# Side-Chain Edits in a Minibinder for Ribonuclease VapC

Target, ribonuclease VapC: MTLVAIADTNGLYRLLDPNLTGHQEHRKALAATSHLVISPLVLAELDYLIATRAGARKALAAARFIERNVATRRFEVPPVSAHLSAAIAVAEGYADADGGKGIGLTGAMNVALAAAYRTDALLTTDHHFRMVRPLTGHPAFRLLPDDL

Starting binder: SGSTPAERRAAREAIRLLRQIMAGNSPANAKRRDRVLDLIQRLRGNESALLRLIELQKKSRRRIAKLIRLVLEVSLEELRRRRRERRRRGRRRR

This is the structural model for those sequences.
């Protein structure tokens, strides 16, 4: 069986940094997938996060690592403009979630991408996705690595 | 090919809840949204029910109703894709 997973920022960060709690579990989750889909919105958030915490050289090293894995088709960074309307509808439909904070546009884009790739698998530690339904016939998201 | 009694009950309830969502803002609409989404899971094989719900939703610009339409449209696309795949497999077995 082939499993595509959609990467969230926090899941991708834990996958890339061996010093973070859960790193090995995230590597095991990646090994269980055929490839990982990274939206450009997630990539931008990751770049900002790493640059802020560890500096620009570390953020660029992560970007080059992602580039190498895109070249081998282990990762994919797809264009997302075709999914923007769906992502906005998702974000608006859950705008009252989490005490009115909603789920955010980056998270909503991940929901739209999960539907586009016909997967229920997200690489994330964000429990807000427990309250969000896939757009497809899947009953719930699988939040990797916890749901392996 | 026809609706089962359970599918007919699910469709009637989904229509009722969608109308309540469309009638106005309410704290109850988050639970109604979740219930409608659950009912759509039971209707994913029923093209006429999905089309009826899409037609009803088209009358509303409310945010939750737009999410429900998106789910209905994805569900319809999945149903039509599965039907195409079944026809292709039937041809190959000949």
């Amino acid at each position: 069986m082939t499993l595509v997973a959609i990467a969230d920022t926090n899941g991708l960060y834990r996958l890339l940094d061996p010093n973070l709690t859960g790193h090995q579990e995230h590597r095991k989750a990646l090994a269980a997938t055929s490839h990982l889909v990274i939206s450009p919105l997630v990539l931008a958030e990751l770049d900002y996060l790493i640059a802020t915490r560890a500096g620009a050289r570390k953020a660029l090293a992560a970007a080059r690592f992602i580039e190498r894995n895109v070249a081998t088709r282990r990762f994919e960074v797809p264009p997302v403009s075709a999914h923007l309307s769906a992502a906005i509808a998702v974000a608006e439909g859950y705008a009252d979630a989490d005490g009115g904070k909603g789920i955010g546009l980056t998270g909503a884009m991940n929901v739209a991408l999960a539907a586009a790739y016909r997967t229920d698998a997200l690489l994330t530690t964000d429990h807000h996705f427990r309250m969000v339904r896939p757009l497809t016939g899947h009953p719930a998201f699988r939040l990797l690595p916890d749901d392996l | 090919s026809g609706s089962t009694p359970a599918e007919r009950r699910a469709a009637r309830e989904a229509i009722r809840l969608l109308r309540q969502i469309m009638a106005g803002n309410s704290p109850a609409n988050a639970k109604r949204r979740d219930r409608v989404l659950d009912l759509i899971q039971r209707l994913r094989g029923n093209e006429s029910a999905l089309l009826r719900l899409i037609e009803l939703q088209k009358k509303s610009r409310r945010r939750i109703a737009k999410l429900i339409r998106l789910v209905l449209e994805v569900s319809l696309e999945e149903l039509r894709r599965r039907r195409r795949e079944r026809r292709r497999r039937g041809r190959r077995r000949r």

All structures and binding changes described here come from computational modelling, not from measurement.

## 1. Asp38Ile/Gln41Lys

In helix 2 of the starting binder, the first parent, Asp38 forms a salt bridge with target Arg133. Gln41 hydrogen-bonds to the target backbone at Thr136 and His138 and rests against Gly137.

With Asp38Ile/Gln41Lys in place, the binder is predicted to bind less well, so the parent stays. Ile38 lies against Arg133 but cannot pair with its charge, and Lys41 only grazes target Gly137 and Pro139. Either loss of polar bonding could be responsible.

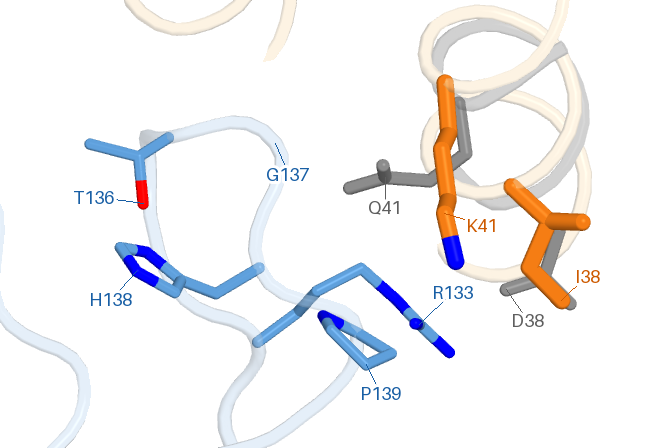
Asp38Ile/Gln41Lys beside target Arg133 and Thr136 to Pro139, with old side chains gray, new ones orange and target residues blue. Dashes in these pictures mark polar contacts in a single prediction; the discussion ignores those that don't recur across predictions.

## 2. Ala30Ile/Lys66Arg

Neither Ala30 in binder helix 2 nor Lys66 in helix 4 has a steady target contact.

Versus the parent, this mutant is predicted to be the stronger binder, and it becomes the new parent. Arg66 forms a salt bridge with target Glu92, while Ile30 brushes target Asp96. Elsewhere, binder Arg33 leaves target Tyr94, and Gln41 loses its Thr136 bond and Gly137 packing. Arginine's longer reach may explain the gain, although neither edit is tested alone.

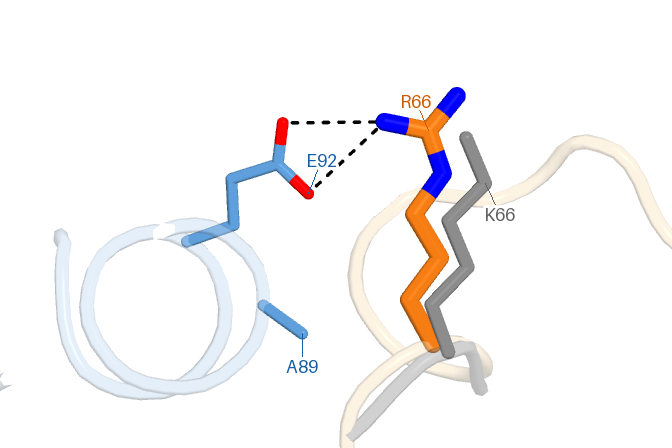
Lys66Arg with target Ala89 and Glu92.

## 3. Leu37Thr

Leu37, in binder helix 2, lies against target Arg133.

Leu37Thr is expected to leave the binder holding the target far less tightly, and it is dropped. Thr37 scarcely reaches Arg133, although binder Arg33 regains target Tyr94. The arginine's hydrocarbon stem probably needs a nonpolar partner of leucine's length; threonine is shorter, more polar and less suited to a helix.

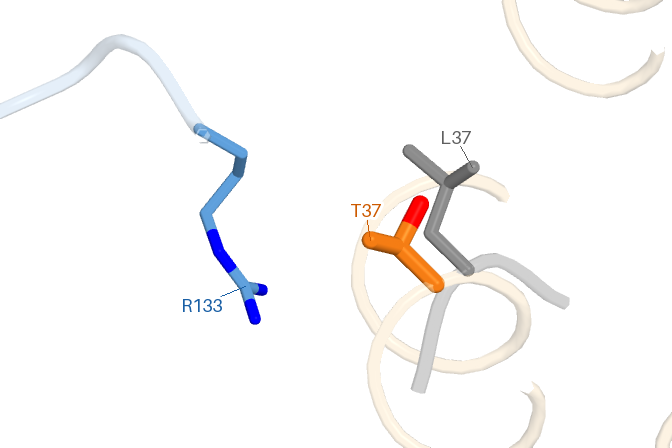
Leu37Thr with target Arg133.

## 4. Leu37Asn/Arg63Val

This mutant replaces Leu37, the partner of target Arg133, and Arg63 in helix 4, which leans on target Glu92.

The computed result is much weaker binding, and the parent stands. No reliable bound arrangement emerges, so new contacts cannot be assigned. A polar Asn37 would fit the explanation offered for threonine, but Val63 also removes reach and positive charge beside a glutamate.

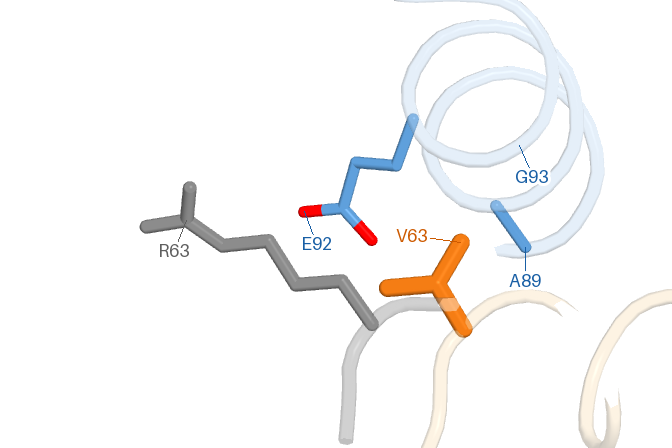
Arg63Val with target Ala89, Glu92 and Gly93.

## 5. Gln41Asn/Arg44Ala/Leu70Tyr

In the parent, Gln41 lightly touches the target loop from Thr136 to His138. Arg44, also in helix 2, hydrogen-bonds to the backbone of target Leu135 and Thr136 and lies against Thr136 and Gly137. Leu70, in helix 4, contacts target Ala86 and Leu135.

The mutant is predicted to associate far less readily than the parent and is set aside. Its placement is uncertain. Alanine cannot supply Arg44's hydrogen bonds, and tyrosine may crowd position 70, but the three effects cannot be separated.

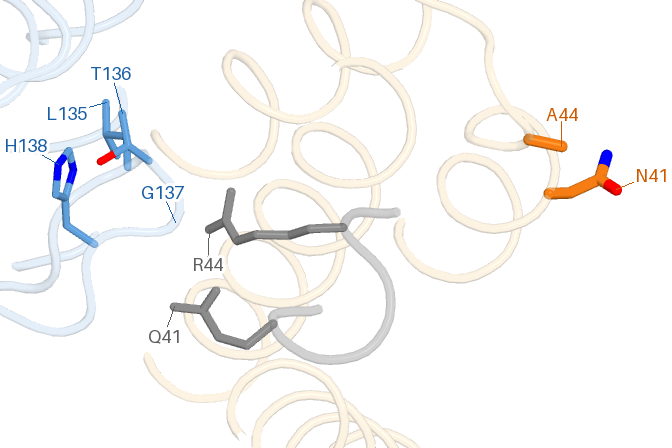
Gln41Asn and Arg44Ala, laid onto the parent's pose, with target Leu135 to His138.

## 6. Leu37Tyr/Leu70Met/Arg81Lys

Binder Leu37 contacts target Arg133, and Leu70 contacts target Ala86 and Leu135. Arg81, in helix 4, touches target Arg118 despite their shared charge.

With these edits, the binder is modelled as binding much worse, and none is kept. The model finds no convincing complex. Lysine retains the like-charge pairing, while a bulky ring and a flexible methionine may fit the two leucine sites poorly.

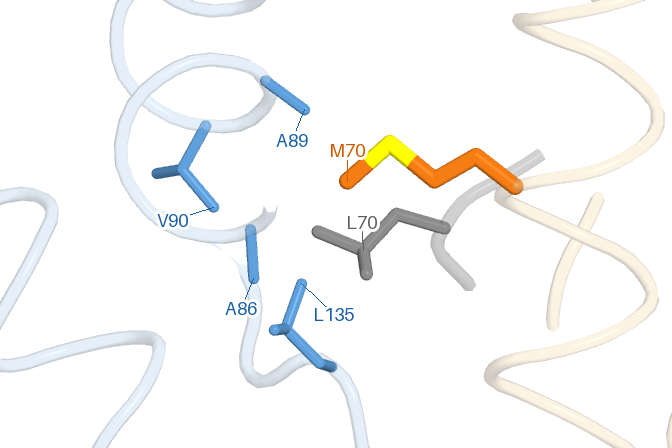
Leu70Met, laid onto the parent's pose, with target Ala86, Ala89, Val90 and Leu135.

## 7. Ile30Val/Leu67Ile/Val74Ala

Binder Ile30 skims target Asp96. In helix 4, Leu67 sits on target Val90, Gly93 and Tyr94, and Val74 on target Leu135 and Thr136.

Against the parent, this mutant is predicted to be by far the weaker binder and is discarded. It has no dependable docked position. All three residues remain nonpolar, which suggests that size and shape matter: isoleucine branches closer to the backbone than leucine, and the other edits remove carbon atoms.

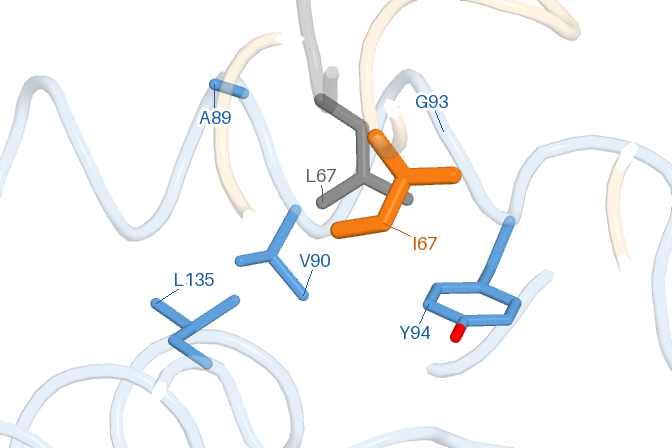
Leu67Ile with target Ala89, Val90, Gly93, Tyr94 and Leu135.

## 8. Leu70Met/Val74Ser

Binder Leu70 and Val74, one helical turn apart, share target Leu135 and also touch Ala86 and Thr136, respectively.

The pair of edits is expected to loosen binding greatly, so the parent remains. The binding geometry is unresolved. Small, polar serine probably covers Leu135 poorly, but Met70 appears in two heavily weakened mutants and may share the blame.

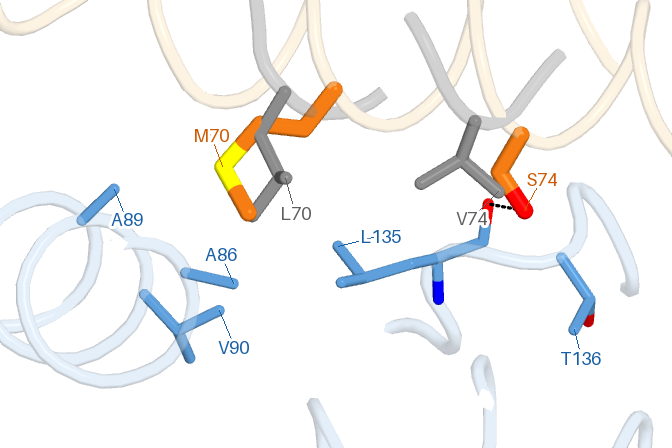
Leu70Met/Val74Ser with target Ala86, Ala89, Val90, Leu135 and Thr136.

## 9. Arg44Val/Glu78Asn

Binder Arg44 hydrogen-bonds to the target backbone at Leu135 and Thr136. Glu78, in helix 4, rests on Thr136 and bonds to the backbone of Gly137.

Much weaker binding is computed for Arg44Val/Glu78Asn, and it goes no further. No trustworthy pose results. Valine's side chain cannot hydrogen-bond and asparagine is shorter than glutamate, so both helices may lose their hold on this loop.

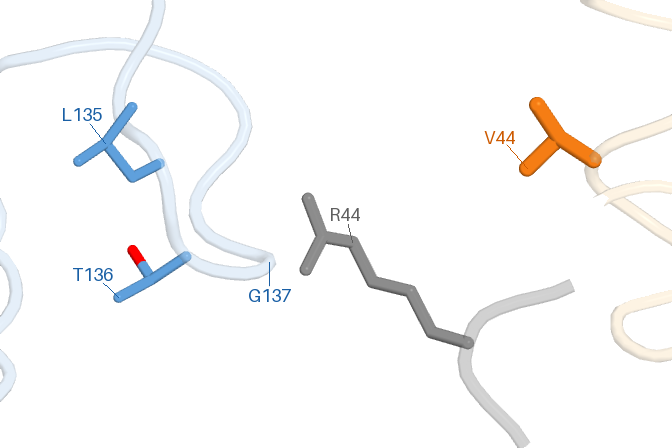
Arg44Val, laid onto the parent's pose, with target Leu135, Thr136 and Gly137.

## 10. Leu67Tyr

Binder Leu67 covers Val90, Gly93 and Tyr94 on a target helix.

The mutant is predicted to associate more readily than the parent and takes its place. Tyr67 keeps those contacts, adds target Ala89 and hydrogen-bonds to Tyr94. Binder Leu70 also reaches Ala89, and Arg33 returns to Tyr94. Glycine's lack of a side chain probably leaves room for the ring, which offers both a broad packing surface and a hydroxyl.

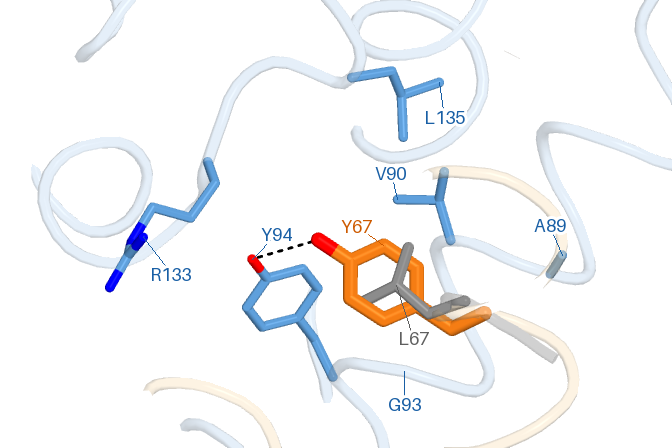
Leu67Tyr with target Ala89, Val90, Gly93, Tyr94, Arg133 and Leu135.

## 11. Arg63Lys/Tyr67Arg

Binder Arg63 leans on target Glu92, while Tyr67 spans target Ala89, Val90, Gly93 and Tyr94.

With Arg63Lys/Tyr67Arg in place, the binder is predicted to bind far worse, and the parent is retained. The complex cannot be modelled with confidence. Putting a charge in place of the ring on a largely nonpolar patch is a plausible cause, though Lys63 may contribute.

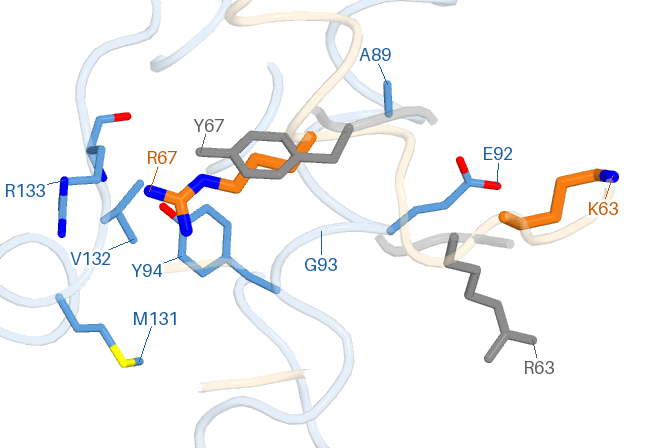
Arg63Lys/Tyr67Arg, laid onto the parent's pose, with target Ala89, Glu92 to Tyr94 and Met131 to Arg133.

## 12. Asp38Glu

Binder Asp38 pairs with the positive charge of target Arg133.

Compared with the parent, the mutant is the weaker binder in the model and is not adopted. Glu38 makes no lasting target contact. Since the charge is unchanged, the extra methylene probably misplaces the carboxylate or leaves it too mobile.

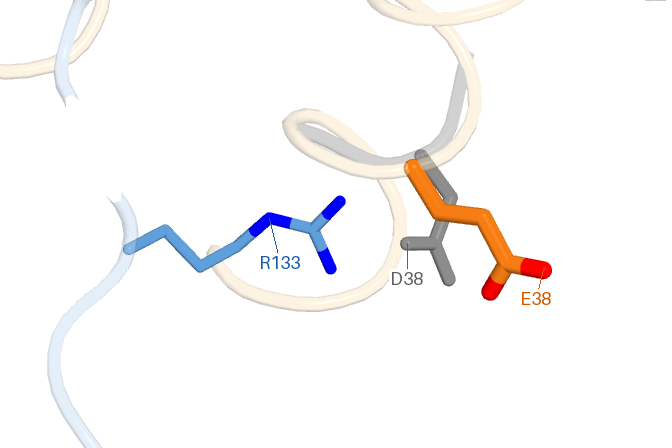
Asp38Glu with target Arg133.

## 13. Arg33Phe/Arg63Tyr/Glu78Asn

Arg33, in binder helix 2, hydrogen-bonds to the backbone of target Gly93 and lies against Tyr94. Arg63 touches target Glu92, and Glu78 holds target Thr136 and Gly137.

These edits are expected to leave the binder attached far less tightly, and all are dropped. No clear binding mode appears. Phenylalanine cannot make Arg33's hydrogen bond, and two positive charges vanish near an acidic stretch of the target, but no single cause is isolated.

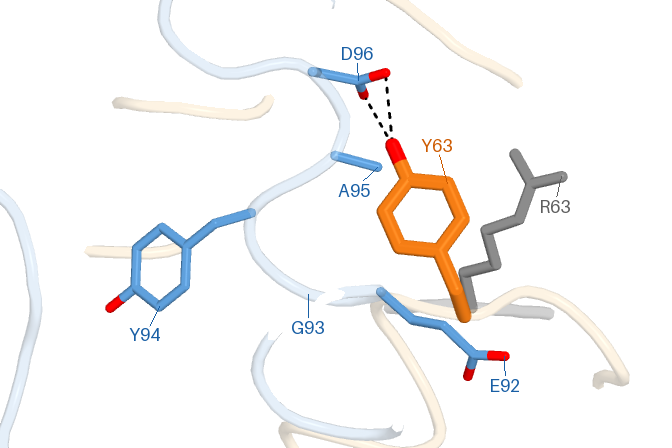
Arg63Tyr with target Glu92 to Asp96.

## 14. Arg52Glu/Arg66Lys/Tyr67Leu

Arg52, in binder helix 3, has no steady target contact. Arg66 pairs with target Glu92, and Tyr67 covers the patch around target Gly93 and bonds to Tyr94.

The calculation gives much weaker binding, leaving the parent in place. No credible pose is found. Undoing two adopted edits probably costs their contacts, yet the starting binder docks with both Lys66 and Leu67. The charge reversal at 52 may therefore matter, in a way the contacts do not explain.

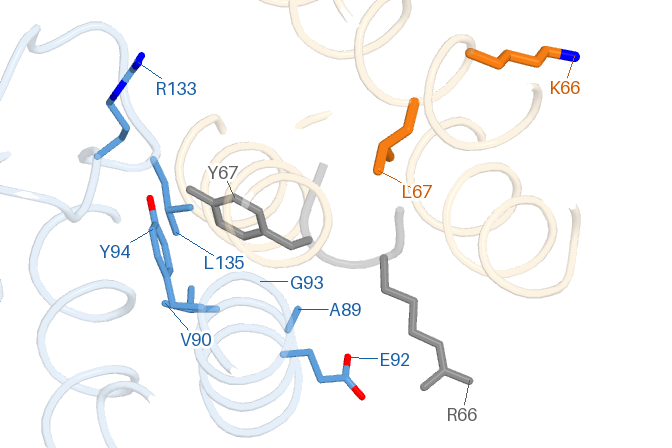
Arg66Lys and Tyr67Leu, laid onto the parent's pose, with target Ala89, Val90, Glu92 to Tyr94, Arg133 and Leu135.

## 15. Gln57Ala/Ile64Leu/Ser75Ala

Gln57 in binder helix 3 and Ser75 in helix 4 make no steady target contact. Ile64, also in helix 4, just reaches target Gly93.

The mutant is predicted to associate more readily than the parent and succeeds it. Leu64 settles against Gly93, while neither alanine engages the target. Closer packing may help, as may the greater helix-forming tendency of all three new residues.

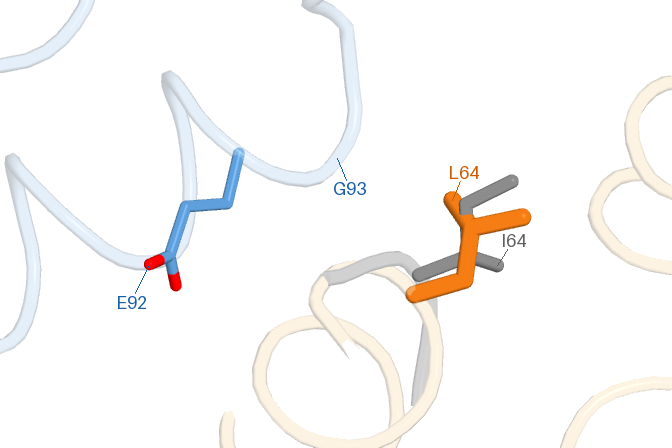
Ile64Leu with target Glu92 and Gly93.

## 16. Asn25Asp/Ile30Val/Leu64Gln

Asn25, in a binder loop, has no steady target contact. Ile30 brushes target Asp96, and Leu64 rests on target Gly93.

With these edits, the binder is predicted to bind about as well, and the parent is kept. Asp25 stays clear of the target, Val30 still grazes Asp96, and Gln64 both touches Gly93 and bonds to its backbone. Binder Arg63 gains a bond to the Glu92 backbone and a salt bridge with Asp96, but Arg33 loses target Tyr94 and Tyr67 loses target Ala89. Gains and losses may cancel.

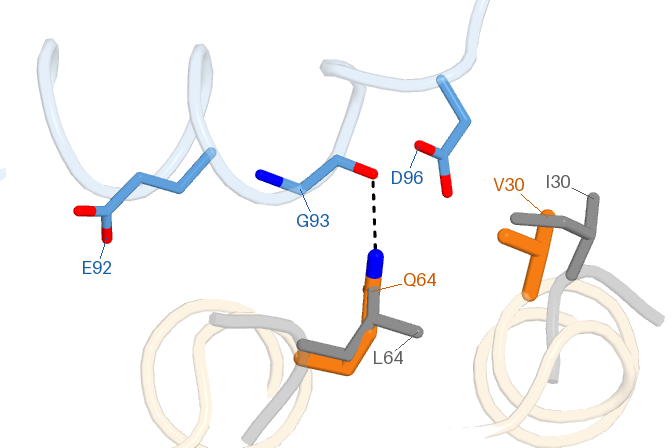
Ile30Val and Leu64Gln with target Glu92, Gly93 and Asp96.

## The resulting design and what VapC favors

The best design is mutant 15, carrying Ala30Ile/Gln57Ala/Ile64Leu/Lys66Arg/Leu67Tyr/Ser75Ala. Its interface is modelled with confidence, and its predicted binding is far stronger than that of the starting binder.

Final binder: SGSTPAERRAAREAIRLLRQIMAGNSPANIKRRDRVLDLIQRLRGNESALLRLIELAKKSRRRLARYIRLVLEVALEELRRRRRERRRRGRRRR

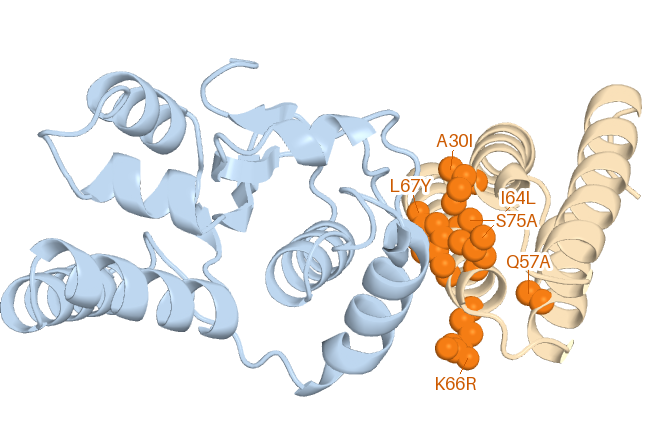
The whole final complex, with the target pale blue, the binder pale orange and side chains that differ from the start as orange spheres.

Along the target helix from Ala86 to Tyr94, the predictions favor tyrosine at binder position 67, flanked by Arg63 and Arg66 facing Glu92 and by Arg33 bonding to the Gly93 backbone. Position 64 appears to accept leucine or glutamine. Target Leu135 is best covered by the nonpolar Leu70 and Val74, and the loop backbone around it by the long, polar Gln41, Arg44 and Glu78. Target Arg133 favors leucine at 37 against its side chain and aspartate at 38 against its charge.

Single edits argue most directly for Tyr67, Leu37 and Asp38; the other preferences rest on combined edits. The predictions discourage shortening the loop-binding side chains, placing small polar residues at 37 or 74, putting a charge at 67, and assuming that a similar residue, such as glutamate for aspartate, will preserve a contact.